Recognizing a helical surface is seldom a matter of grease alone. The site considered here, on the target YxiS from Bacillaceae, sets methionine, isoleucine, valine and tyrosine side chains among lysines, aspartate and glutamates, with a serine-rich loop segment at one edge. A binder must bury the nonpolar part without stranding the charges around it. The binder is a small helical protein of 87 residues, whose second and third helices supply most of the contact.

Target sequence (YxiS): MDHRSKEKEIIEKYQQDEKMMILAFAQWCINHDIDPVEVYSIAYPQQEENTLLKEAVASTVSKEESEEIPLSSLFAVFEIYGNEELAFALSEKVKSLK

Starting binder sequence: SEIVEQLEIVLEVAESAPPTDVILDIIGMLRIAIKLMEGGKGVSLRDKKAFLRQFIRWARKKLKDEGGSAEEILEELEILKEVIEAN

Here is the predicted structure of the unmutated complex.
């Protein structure tokens, strides 16, 4: 296995995990009656189309069926993976709710 | 920890299955769950467990229509749920 094969594997694992981070983000929004597109656009204001967010929303459950997603857990996941953009967007939205 | 040990068992079973899109999503969920348990400094065990219960709900929903190998993964997820409640 050469450098490019190993690097490709690492990127694919991260992209796979990123899909699930975005799912957790979207589900938190749904649980709080917030449009996930609105908060996601704070993280990525120049993206016009986001396939990952669309796939994530399709995988969510309704607020009524959902389990709790504690903010502490959600922020910890973003920190572990270094997703500063989603962490910032979530933080800004939480601040706006007081 | 007992929760991490069971998460690793679920991950091993999922990694042994044919890598469909659903199975790859389950693997990603499990990696996040393990990283939260091992690296979520300052996050209470209660908050970690709540997050894991949500992951179990999403995983069960995704596996609902998957055949074959999904049954083994679902069995290990049920054990994980019991381990979470016991710890």
């Amino acid at each position: 296995m050469d450098h490019r094969s190993k690097e490709k594997e690492i990127i694919e694992k991260y992209q796979q995990d990123e899909k699930m981070m975005i799912l957790a983000f979207a589900q938190w929004c749904i649980n709080h009656d917030i449009d996930p597109v609105e908060v996601y656009s704070i993280a990525y204001p120049q993206q016009e189309e986001n396939t990952l967010l669309k796939e994530a929303v399709a995988s969510t459950v309704s607020k009524e069926e959902s389990e709790e997603i504690p903010l502490s857990s959600l922020f910890a996941v973003f920190e572990i993976y270094g997703n500063e953009e989603l962490a910032f967007a979530l933080s800004e939205k939480v601040k706006s709710l007081k | 920890s007992e929760i991490v040990e069971q998460l690793e068992i679920v991950l091993e079973v999922a990694e042994s299955a044919p890598p469909t899109d659903v199975i790859l999503d389950i693997i990603g969920m499990l990696r996040i769950a393990i990283k939260l348990m091992e690296g979520g400094k300052g996050v209470s065990l209660r908050d970690k467990k709540a997050f894991l219960r949500q992951f179990i709900r999403w995983a069960r929903k995704k596996l609902k229509d998957e055949g074959g190998s999904a049954e083994e993964i679902l069995e290990e997820l049920e054990i994980l749920k019991e381990v979470i409640e016991a710890n």

The structures and the outcomes below alike come from a prediction model's computations; none was measured in the laboratory. Each trial made two replacements together in the incumbent, the best design so far. A pair was kept only if the result was predicted to be better.

## Trial 1: M29L/G39Q

Following M29L/G39Q, this binder was predicted to bind the target more tightly, and both replacements were carried forward. The two positions lie on binder helix 2. Met29 had packed on target Met20, and Leu29 kept that contact. Gly39 had scarcely reached target Ile80, whereas Gln39 packed on it. The likeliest reason is simply that glutamine has a side chain to lay against the isoleucine and glycine has none, though the pair was never separated.

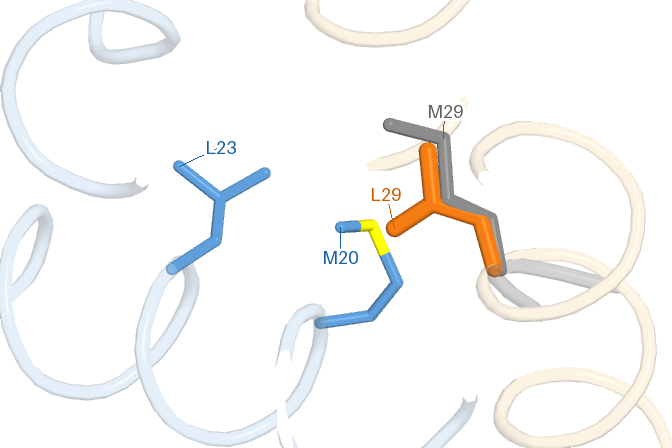
Close-up of M29L near target Met20 and Leu23, with the old side chain in gray, the new one in orange and the target's residues in blue. In every panel, a dashed line is a polar contact in that particular model; only those that persist from model to model count as bonds in the text.

## Trial 2: R31N/D47L

Versus the incumbent, R31N/D47L was predicted to bind far worse. Arg31, on helix 2, had made a salt bridge with target Asp17, hydrogen-bonded to Gln16 and packed on Lys13. Asp47, on helix 3, had packed on target Pro70 and hydrogen-bonded to Ser72 and, through its backbone, to Ser73, despite lying close to the like-charged Glu68. The model could not place the variant reliably, so its new contacts cannot be read. Presumably the lost polar partnerships mattered, since leucine's side chain cannot hydrogen-bond and asparagine carries no charge.

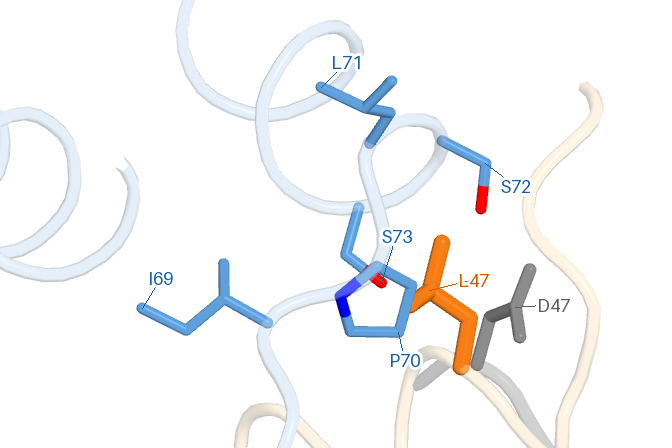
Close-up of D47L, the variant laid onto the earlier design's pose, near target Ile69, Pro70, Leu71, Ser72 and Ser73.

## Trial 3: R57L/K61E

Honestly, the R57L/K61E mutant looked like a wash in the predictions, and the incumbent stood. Both residues are on helix 3. Arg57 had paired with target Glu67, hydrogen-bonded to the backbone of Glu65 and packed on Val61; Leu57 packed on Val61 and Ser66 instead. Lys61 had hydrogen-bonded to the backbone of target Ala58 and Thr60, while Glu61 only grazed Val61. Why such losses should cost so little is not evident from the contacts.

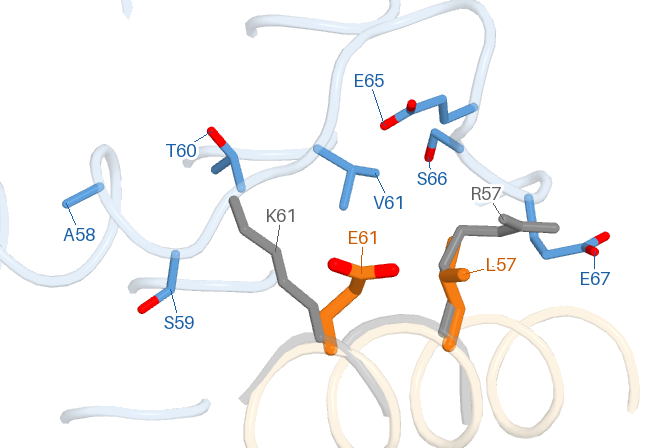
Close-up of R57L and K61E near target Ala58, Ser59, Thr60, Val61, Glu65, Ser66 and Glu67.

## Trial 4: L24Q/F51L

Following L24Q/F51L, this binder was predicted to bind the target more tightly, and both replacements joined the incumbent. On helix 2, Leu24 had packed on target Gln16, which Gln24 merely brushed. On helix 3, Phe51 had packed on target Ala24 and Ser73; Leu51 packed on Ile69 and Ser73. Elsewhere, binder Arg53 gained a salt bridge with target Glu67, and packing on Val61 passed from Arg57 to Lys61. The new pairing of opposite charges may have contributed, but the trial does not say which replacement helped.

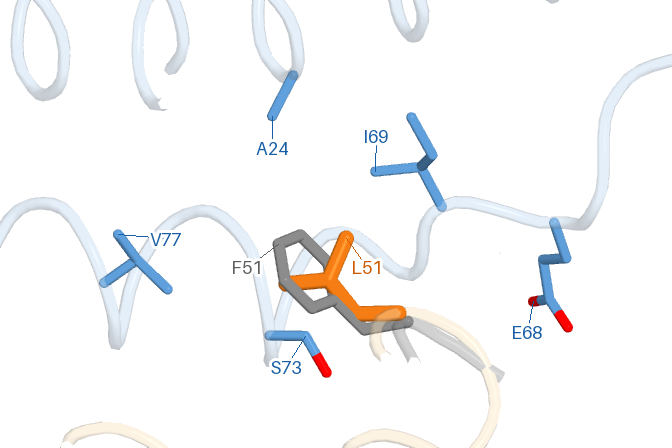
Close-up of F51L near target Ala24, Glu68, Ile69, Ser73 and Val77.

## Trial 5: D25V/Q39K

Versus the incumbent, D25V/Q39K was predicted to bind far worse. Asp25, on helix 2, had formed a salt bridge with target Lys19 and packed on Met20; Val25 kept only the packing. Lys39 still packed on target Ile80, as Gln39 had. Arg31 also lost its packing on Asp17. A plausible cause is that valine can offer Lys19 neither a charge nor a hydrogen bond, although Q39K may have added to the cost.

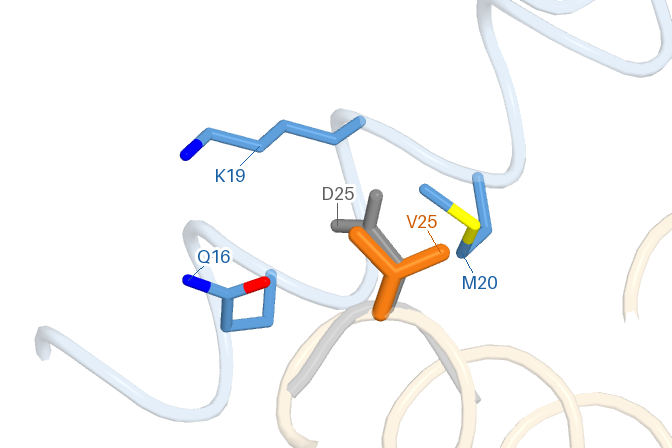
Close-up of D25V near target Gln16, Lys19 and Met20.

## Trial 6: I32F/Q39I

Honestly, the I32F/Q39I mutant looked like a large step backward in the predictions. Ile32, in the middle of helix 2, had packed on target Asp17, Met20, Met21, Val77 and Tyr81. Phe32 kept Met20, Val77 and Tyr81 but lost the other two. Ile39 packed on target Ala76 as well as Ile80. Binder Lys35 gained a salt bridge with Asp17, yet Asp25 lost its packing on Met20, and Arg31 its packing on Lys13 and Asp17. The larger phenylalanine ring may have fitted poorly here, disturbing its neighbors.

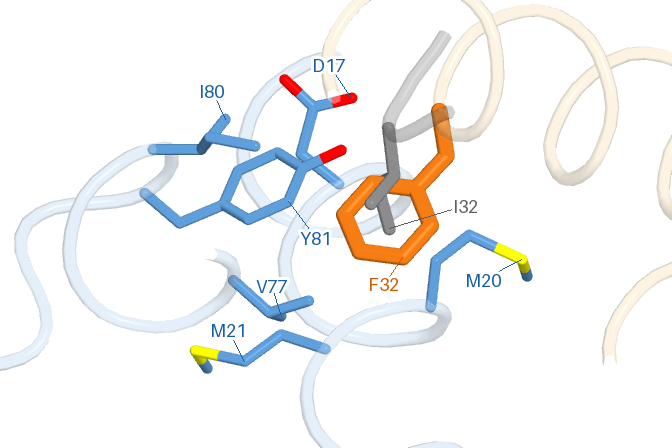
Close-up of I32F near target Asp17, Met20, Met21, Val77, Ile80 and Tyr81.

## Trial 7: L36R/A50N

Following L36R/A50N, this binder was predicted to bind the target far less tightly. Leu36, on helix 2, had packed on target Val77, and Ala50, on helix 3, on Pro70. No dependable placement of the variant emerged, so neither new side chain can be assigned contacts. Putting a charged arginine where leucine had met a valine is the more obvious fault, but the asparagine cannot be cleared of blame.

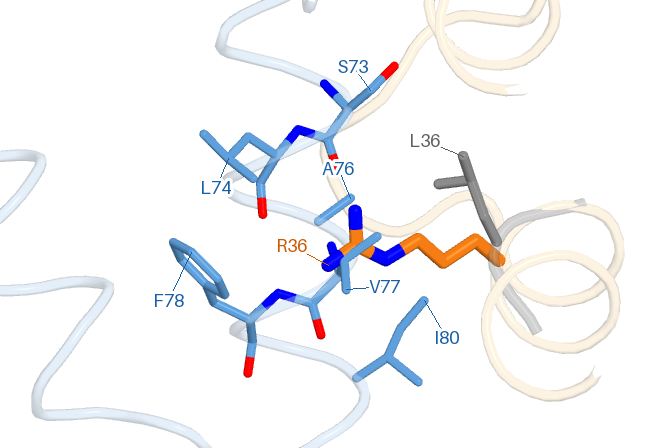
Close-up of L36R, the variant laid onto the earlier design's pose, near target Ser73, Leu74, Ala76, Val77, Phe78 and Ile80.

## Trial 8: V43A/K61I

Versus the incumbent, V43A/K61I was predicted to bind about equally well, so neither replacement was adopted. Val43, in the loop after helix 2, had packed on target Ser72, and Ala43 still did. On helix 3, Lys61 had packed on target Val61, which Ile61 barely met. The backbone of binder Lys48 gained a hydrogen bond to Ser73. The small alanine probably sufficed because a serine offers little nonpolar surface to cover.

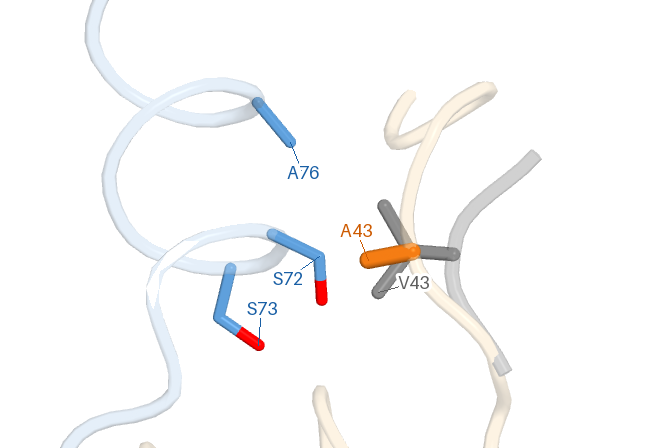
Close-up of V43A near target Ser72, Ser73 and Ala76.

## Trial 9: R31M/K48R

Honestly, the R31M/K48R mutant looked like a step backward in the predictions. Arg31's salt bridge with target Asp17, its hydrogen bond to Gln16 and its packing on Lys13 all disappeared; Met31 only skimmed Asp17 and Tyr81. On helix 3, Arg48 gained a backbone hydrogen bond to target Ser73, where Lys48 had been at the margin. Asp47 also no longer sat close to the like-charged Glu68. These changes did not make up the predicted loss, perhaps because uncharged methionine cannot answer Asp17.

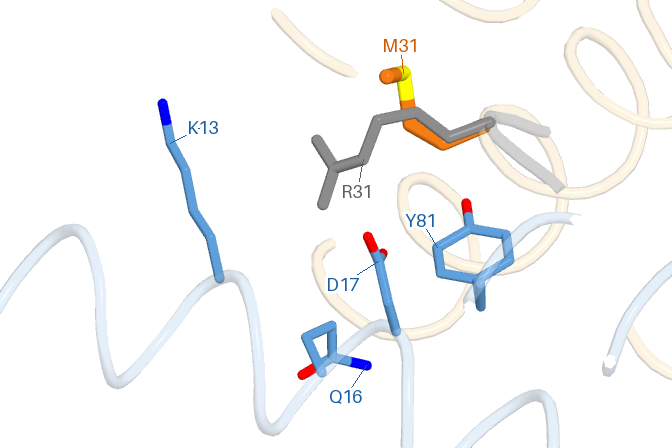
Close-up of R31M near target Lys13, Gln16, Asp17 and Tyr81.

## Trial 10: G28S/L51F

Following G28S/L51F, this binder was predicted to bind the target less tightly. On helix 2, Gly28 had lain at the edge of target Asp17 and Met20; Ser28 packed on both and hydrogen-bonded to Asp17. On helix 3, Phe51 packed on Ala24, Ile69, Ser73 and Val77, a broader footprint than Leu51 had on Ile69 and Ser73. Lys61 and Lys62 also found new partners, in the backbone of Ala58 and in Met20, and Arg57 packed on Val61. Against this, Lys61 lost Val61, and Arg53 lost its salt bridge with Glu67, which may account for part of the decline. More contact did not mean a better prediction.

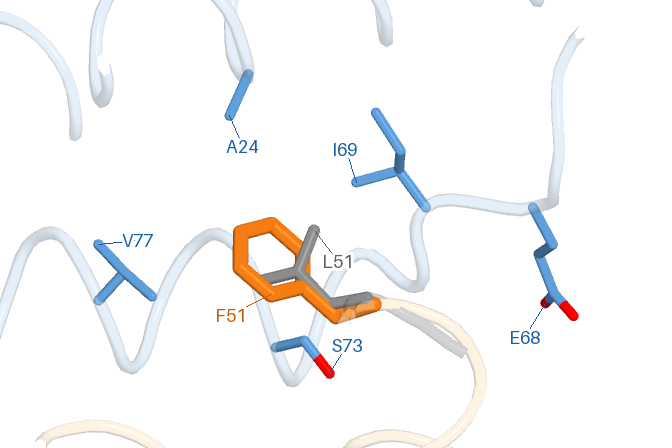
Close-up of L51F near target Ala24, Glu68, Ile69, Ser73 and Val77.

## Trial 11: Q39I/R57Y

Versus the incumbent, Q39I/R57Y was predicted to bind worse. Ile39 packed on target Ile80 just as Gln39 had. Arg57 had paired with target Glu67, packed on Glu65 and hydrogen-bonded to its backbone; Tyr57 packed on Val61 and Glu65 and hydrogen-bonded to Glu65, but lost Glu67. That lost charge pair is not a sufficient explanation, because R57L/K61E lost it too at no clear predicted cost. Leu36 also gave up its packing on Val77, which may be part of the answer.

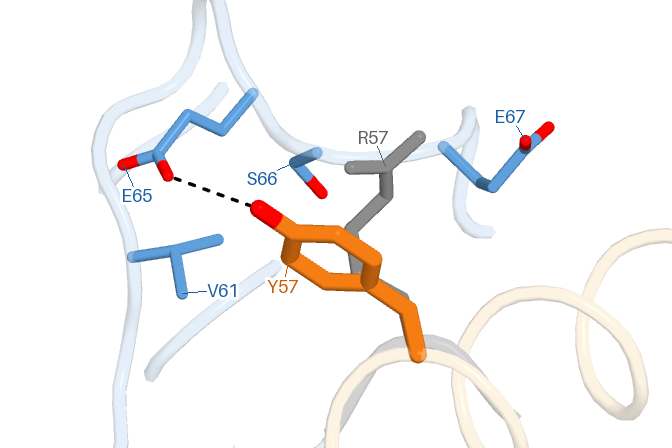
Close-up of R57Y near target Val61, Glu65, Ser66 and Glu67.

## Trial 12: R31Y/R53F

Honestly, the R31Y/R53F mutant looked like a step backward in the predictions. Tyr31 packed on target Lys13 but kept neither the salt bridge with Asp17 nor the hydrogen bond to Gln16. On helix 3, Phe53 still packed on target Glu67, without the salt bridge that Arg53 had made. Both replacements removed a positive charge facing a target acid, and that shared loss is the likely reason.

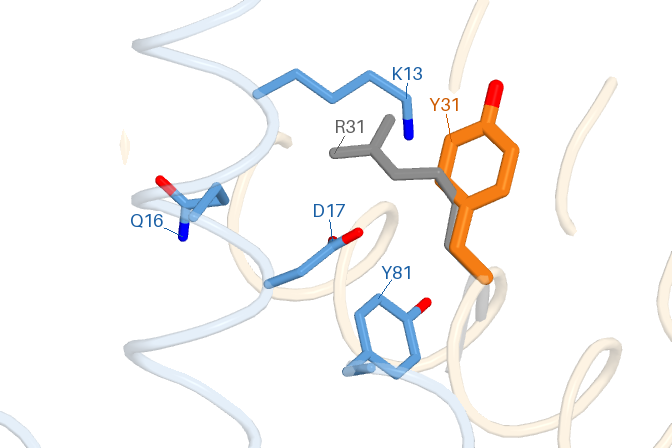
Close-up of R31Y near target Lys13, Gln16, Asp17 and Tyr81.

## Trial 13: L29K/K35R

Following L29K/K35R, this binder was predicted to bind the target far less tightly. Both sites are on helix 2, and locally little seemed amiss: Lys29 packed on target Met20 as Leu29 had, and Arg35 kept Ile80 and Tyr81 while adding a hydrogen bond to Tyr81. The damage appeared nearby. Asp25 lost its salt bridge with Lys19, and Arg31 lost both its salt bridge with Asp17 and its packing there. A new positive charge at position 29 may have upset these pairings.

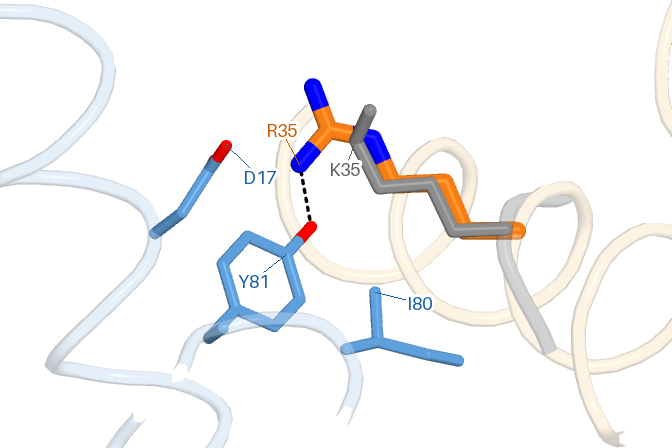
Close-up of K35R near target Asp17, Ile80 and Tyr81.

## Trial 14: I32R/K62F

Versus the incumbent, I32R/K62F was predicted to bind far worse. Ile32 had packed among target Asp17, Met20, Met21, Val77 and Tyr81, and Lys62, on helix 3, had hydrogen-bonded to Ser59. The variant could not be positioned with confidence. Arginine's charge was probably ill suited to so nonpolar a setting, though phenylalanine also forfeited the side-chain hydrogen bond to Ser59.

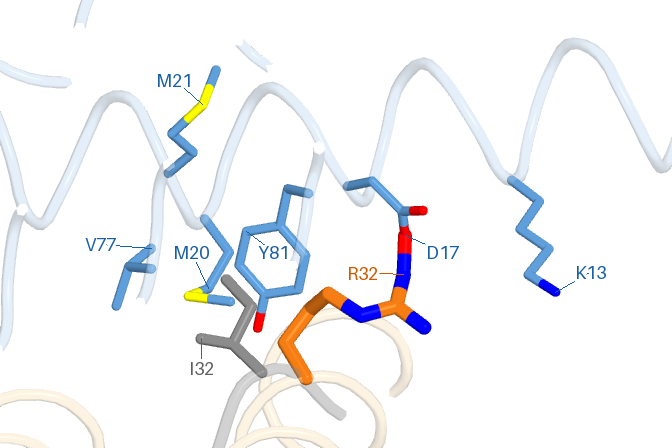
Close-up of I32R near target Lys13, Asp17, Met20, Met21, Val77 and Tyr81.

## Trial 15: R31K/W58L

Honestly, the R31K/W58L mutant looked like a large step backward in the predictions. Lys31 kept the positive charge but lost Asp17, Gln16 and Lys13, touching only the margin of Tyr81. On helix 3, Trp58 had packed on target Leu23, Ala24, Gln27 and Ile69 and hydrogen-bonded to Gln27; Leu58 packed on Leu23 alone. Arg53 also lost its salt bridge with Glu67. Leucine is smaller than tryptophan and cannot hydrogen-bond through its side chain, which probably explains part of the loss.

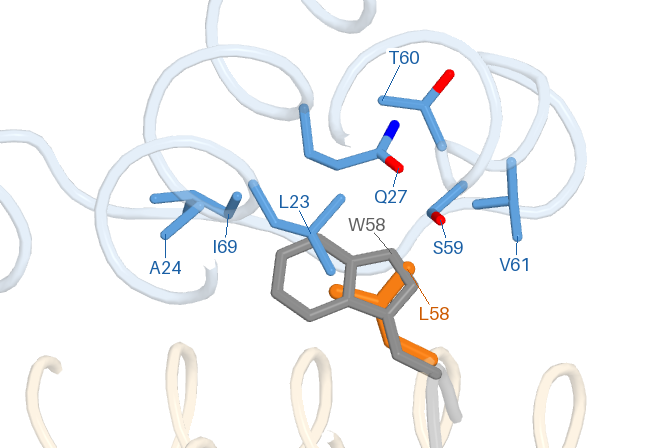
Close-up of W58L near target Leu23, Ala24, Gln27, Ser59, Thr60, Val61 and Ile69.

## Trial 16: G42E/I79E

Following G42E/I79E, this binder was predicted to bind the target about as tightly as the incumbent, which was retained. Position 42 lies in the loop after helix 2, and position 79 on helix 4. Neither had a steady contact with the target before or after replacement, so the added negative charges probably had little there to act upon.

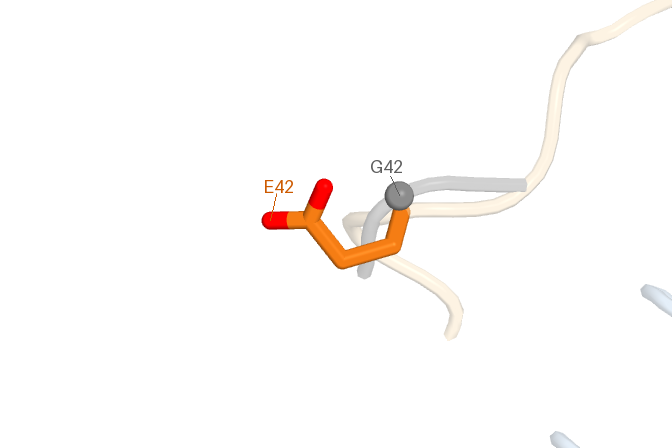
Close-up of G42E, with no target residue close enough to be drawn.

## Trial 17: Q24E/D47Q

Versus the incumbent, Q24E/D47Q was predicted to bind far worse. Glu24 made a backbone hydrogen bond to target Gln16, which Gln24 had only brushed. Gln47 preserved Asp47's packing on Pro70 and its hydrogen bonds to Ser72 and Ser73, and removed the like charge near Glu68. Elsewhere, Val43 lost its packing on Ser72 and Arg53 its salt bridge with Glu67. These contacts do not fully explain so large a predicted drop.

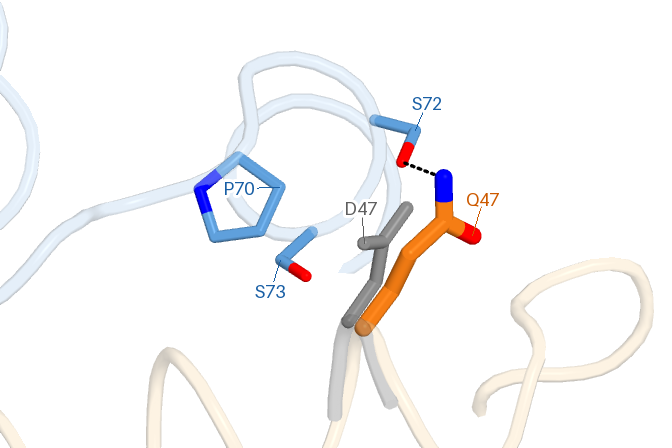
Close-up of D47Q near target Pro70, Ser72 and Ser73.

## Trial 18: Q24L/D25N

Honestly, the Q24L/D25N mutant looked like a wash in the predictions, and the incumbent remained. Leu24 packed on target Gln16 and made a backbone hydrogen bond to it. Asn25 gave up Asp25's salt bridge with Lys19 but still packed on Met20 and hydrogen-bonded to Gln16. The gains at Gln16 may have offset the lost charge pair.

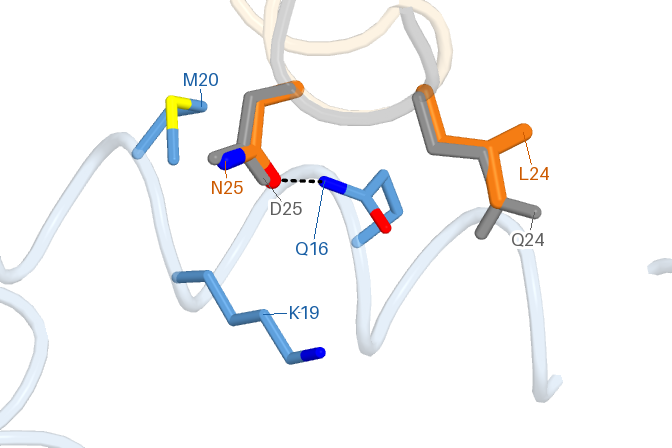
Close-up of Q24L and D25N near target Gln16, Lys19 and Met20.

## The final design

The best design was therefore the starting binder with L24Q, M29L, G39Q and F51L, predicted to bind far better than the start.

Final binder sequence: SEIVEQLEIVLEVAESAPPTDVIQDIIGLLRIAIKLMEQGKGVSLRDKKALLRQFIRWARKKLKDEGGSAEEILEELEILKEVIEAN

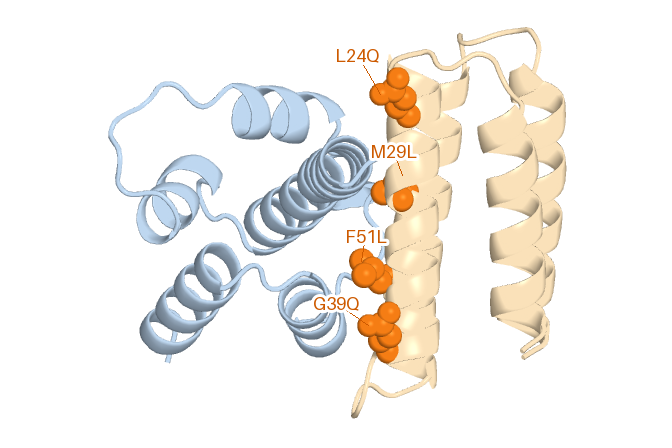
The whole final complex, with the target in pale blue, the binder in pale orange and the side chains that differ from the start as orange spheres.

## What this target asks of a binder

The predictions favor a nonpolar core on helix 2. Isoleucine at 32 suited the surface around Met20, Met21, Val77 and Tyr81 better than phenylalanine or arginine in the pairs tried, and leucines at 29 and 36 served better than charged residues. Arginine at 31 is the most consistent polar requirement: asparagine, methionine, tyrosine and lysine all accompanied predicted losses, and none was seen to keep its links to Asp17 and Gln16. At 25, aspartate or asparagine looks preferable to valine.

On helix 3, the predictions favor tryptophan at 58, aspartate at 47, leucine at 51 and arginine at 53, the last facing Glu67. Positions 43 and 61 appear tolerant, 57 gave mixed results, and 42 and 79 lie away from the interface. What to avoid, above all, is charge set into the nonpolar core, or the removal of a charge that answers one on the target. Because replacements were always made in pairs, these single-position lessons remain provisional.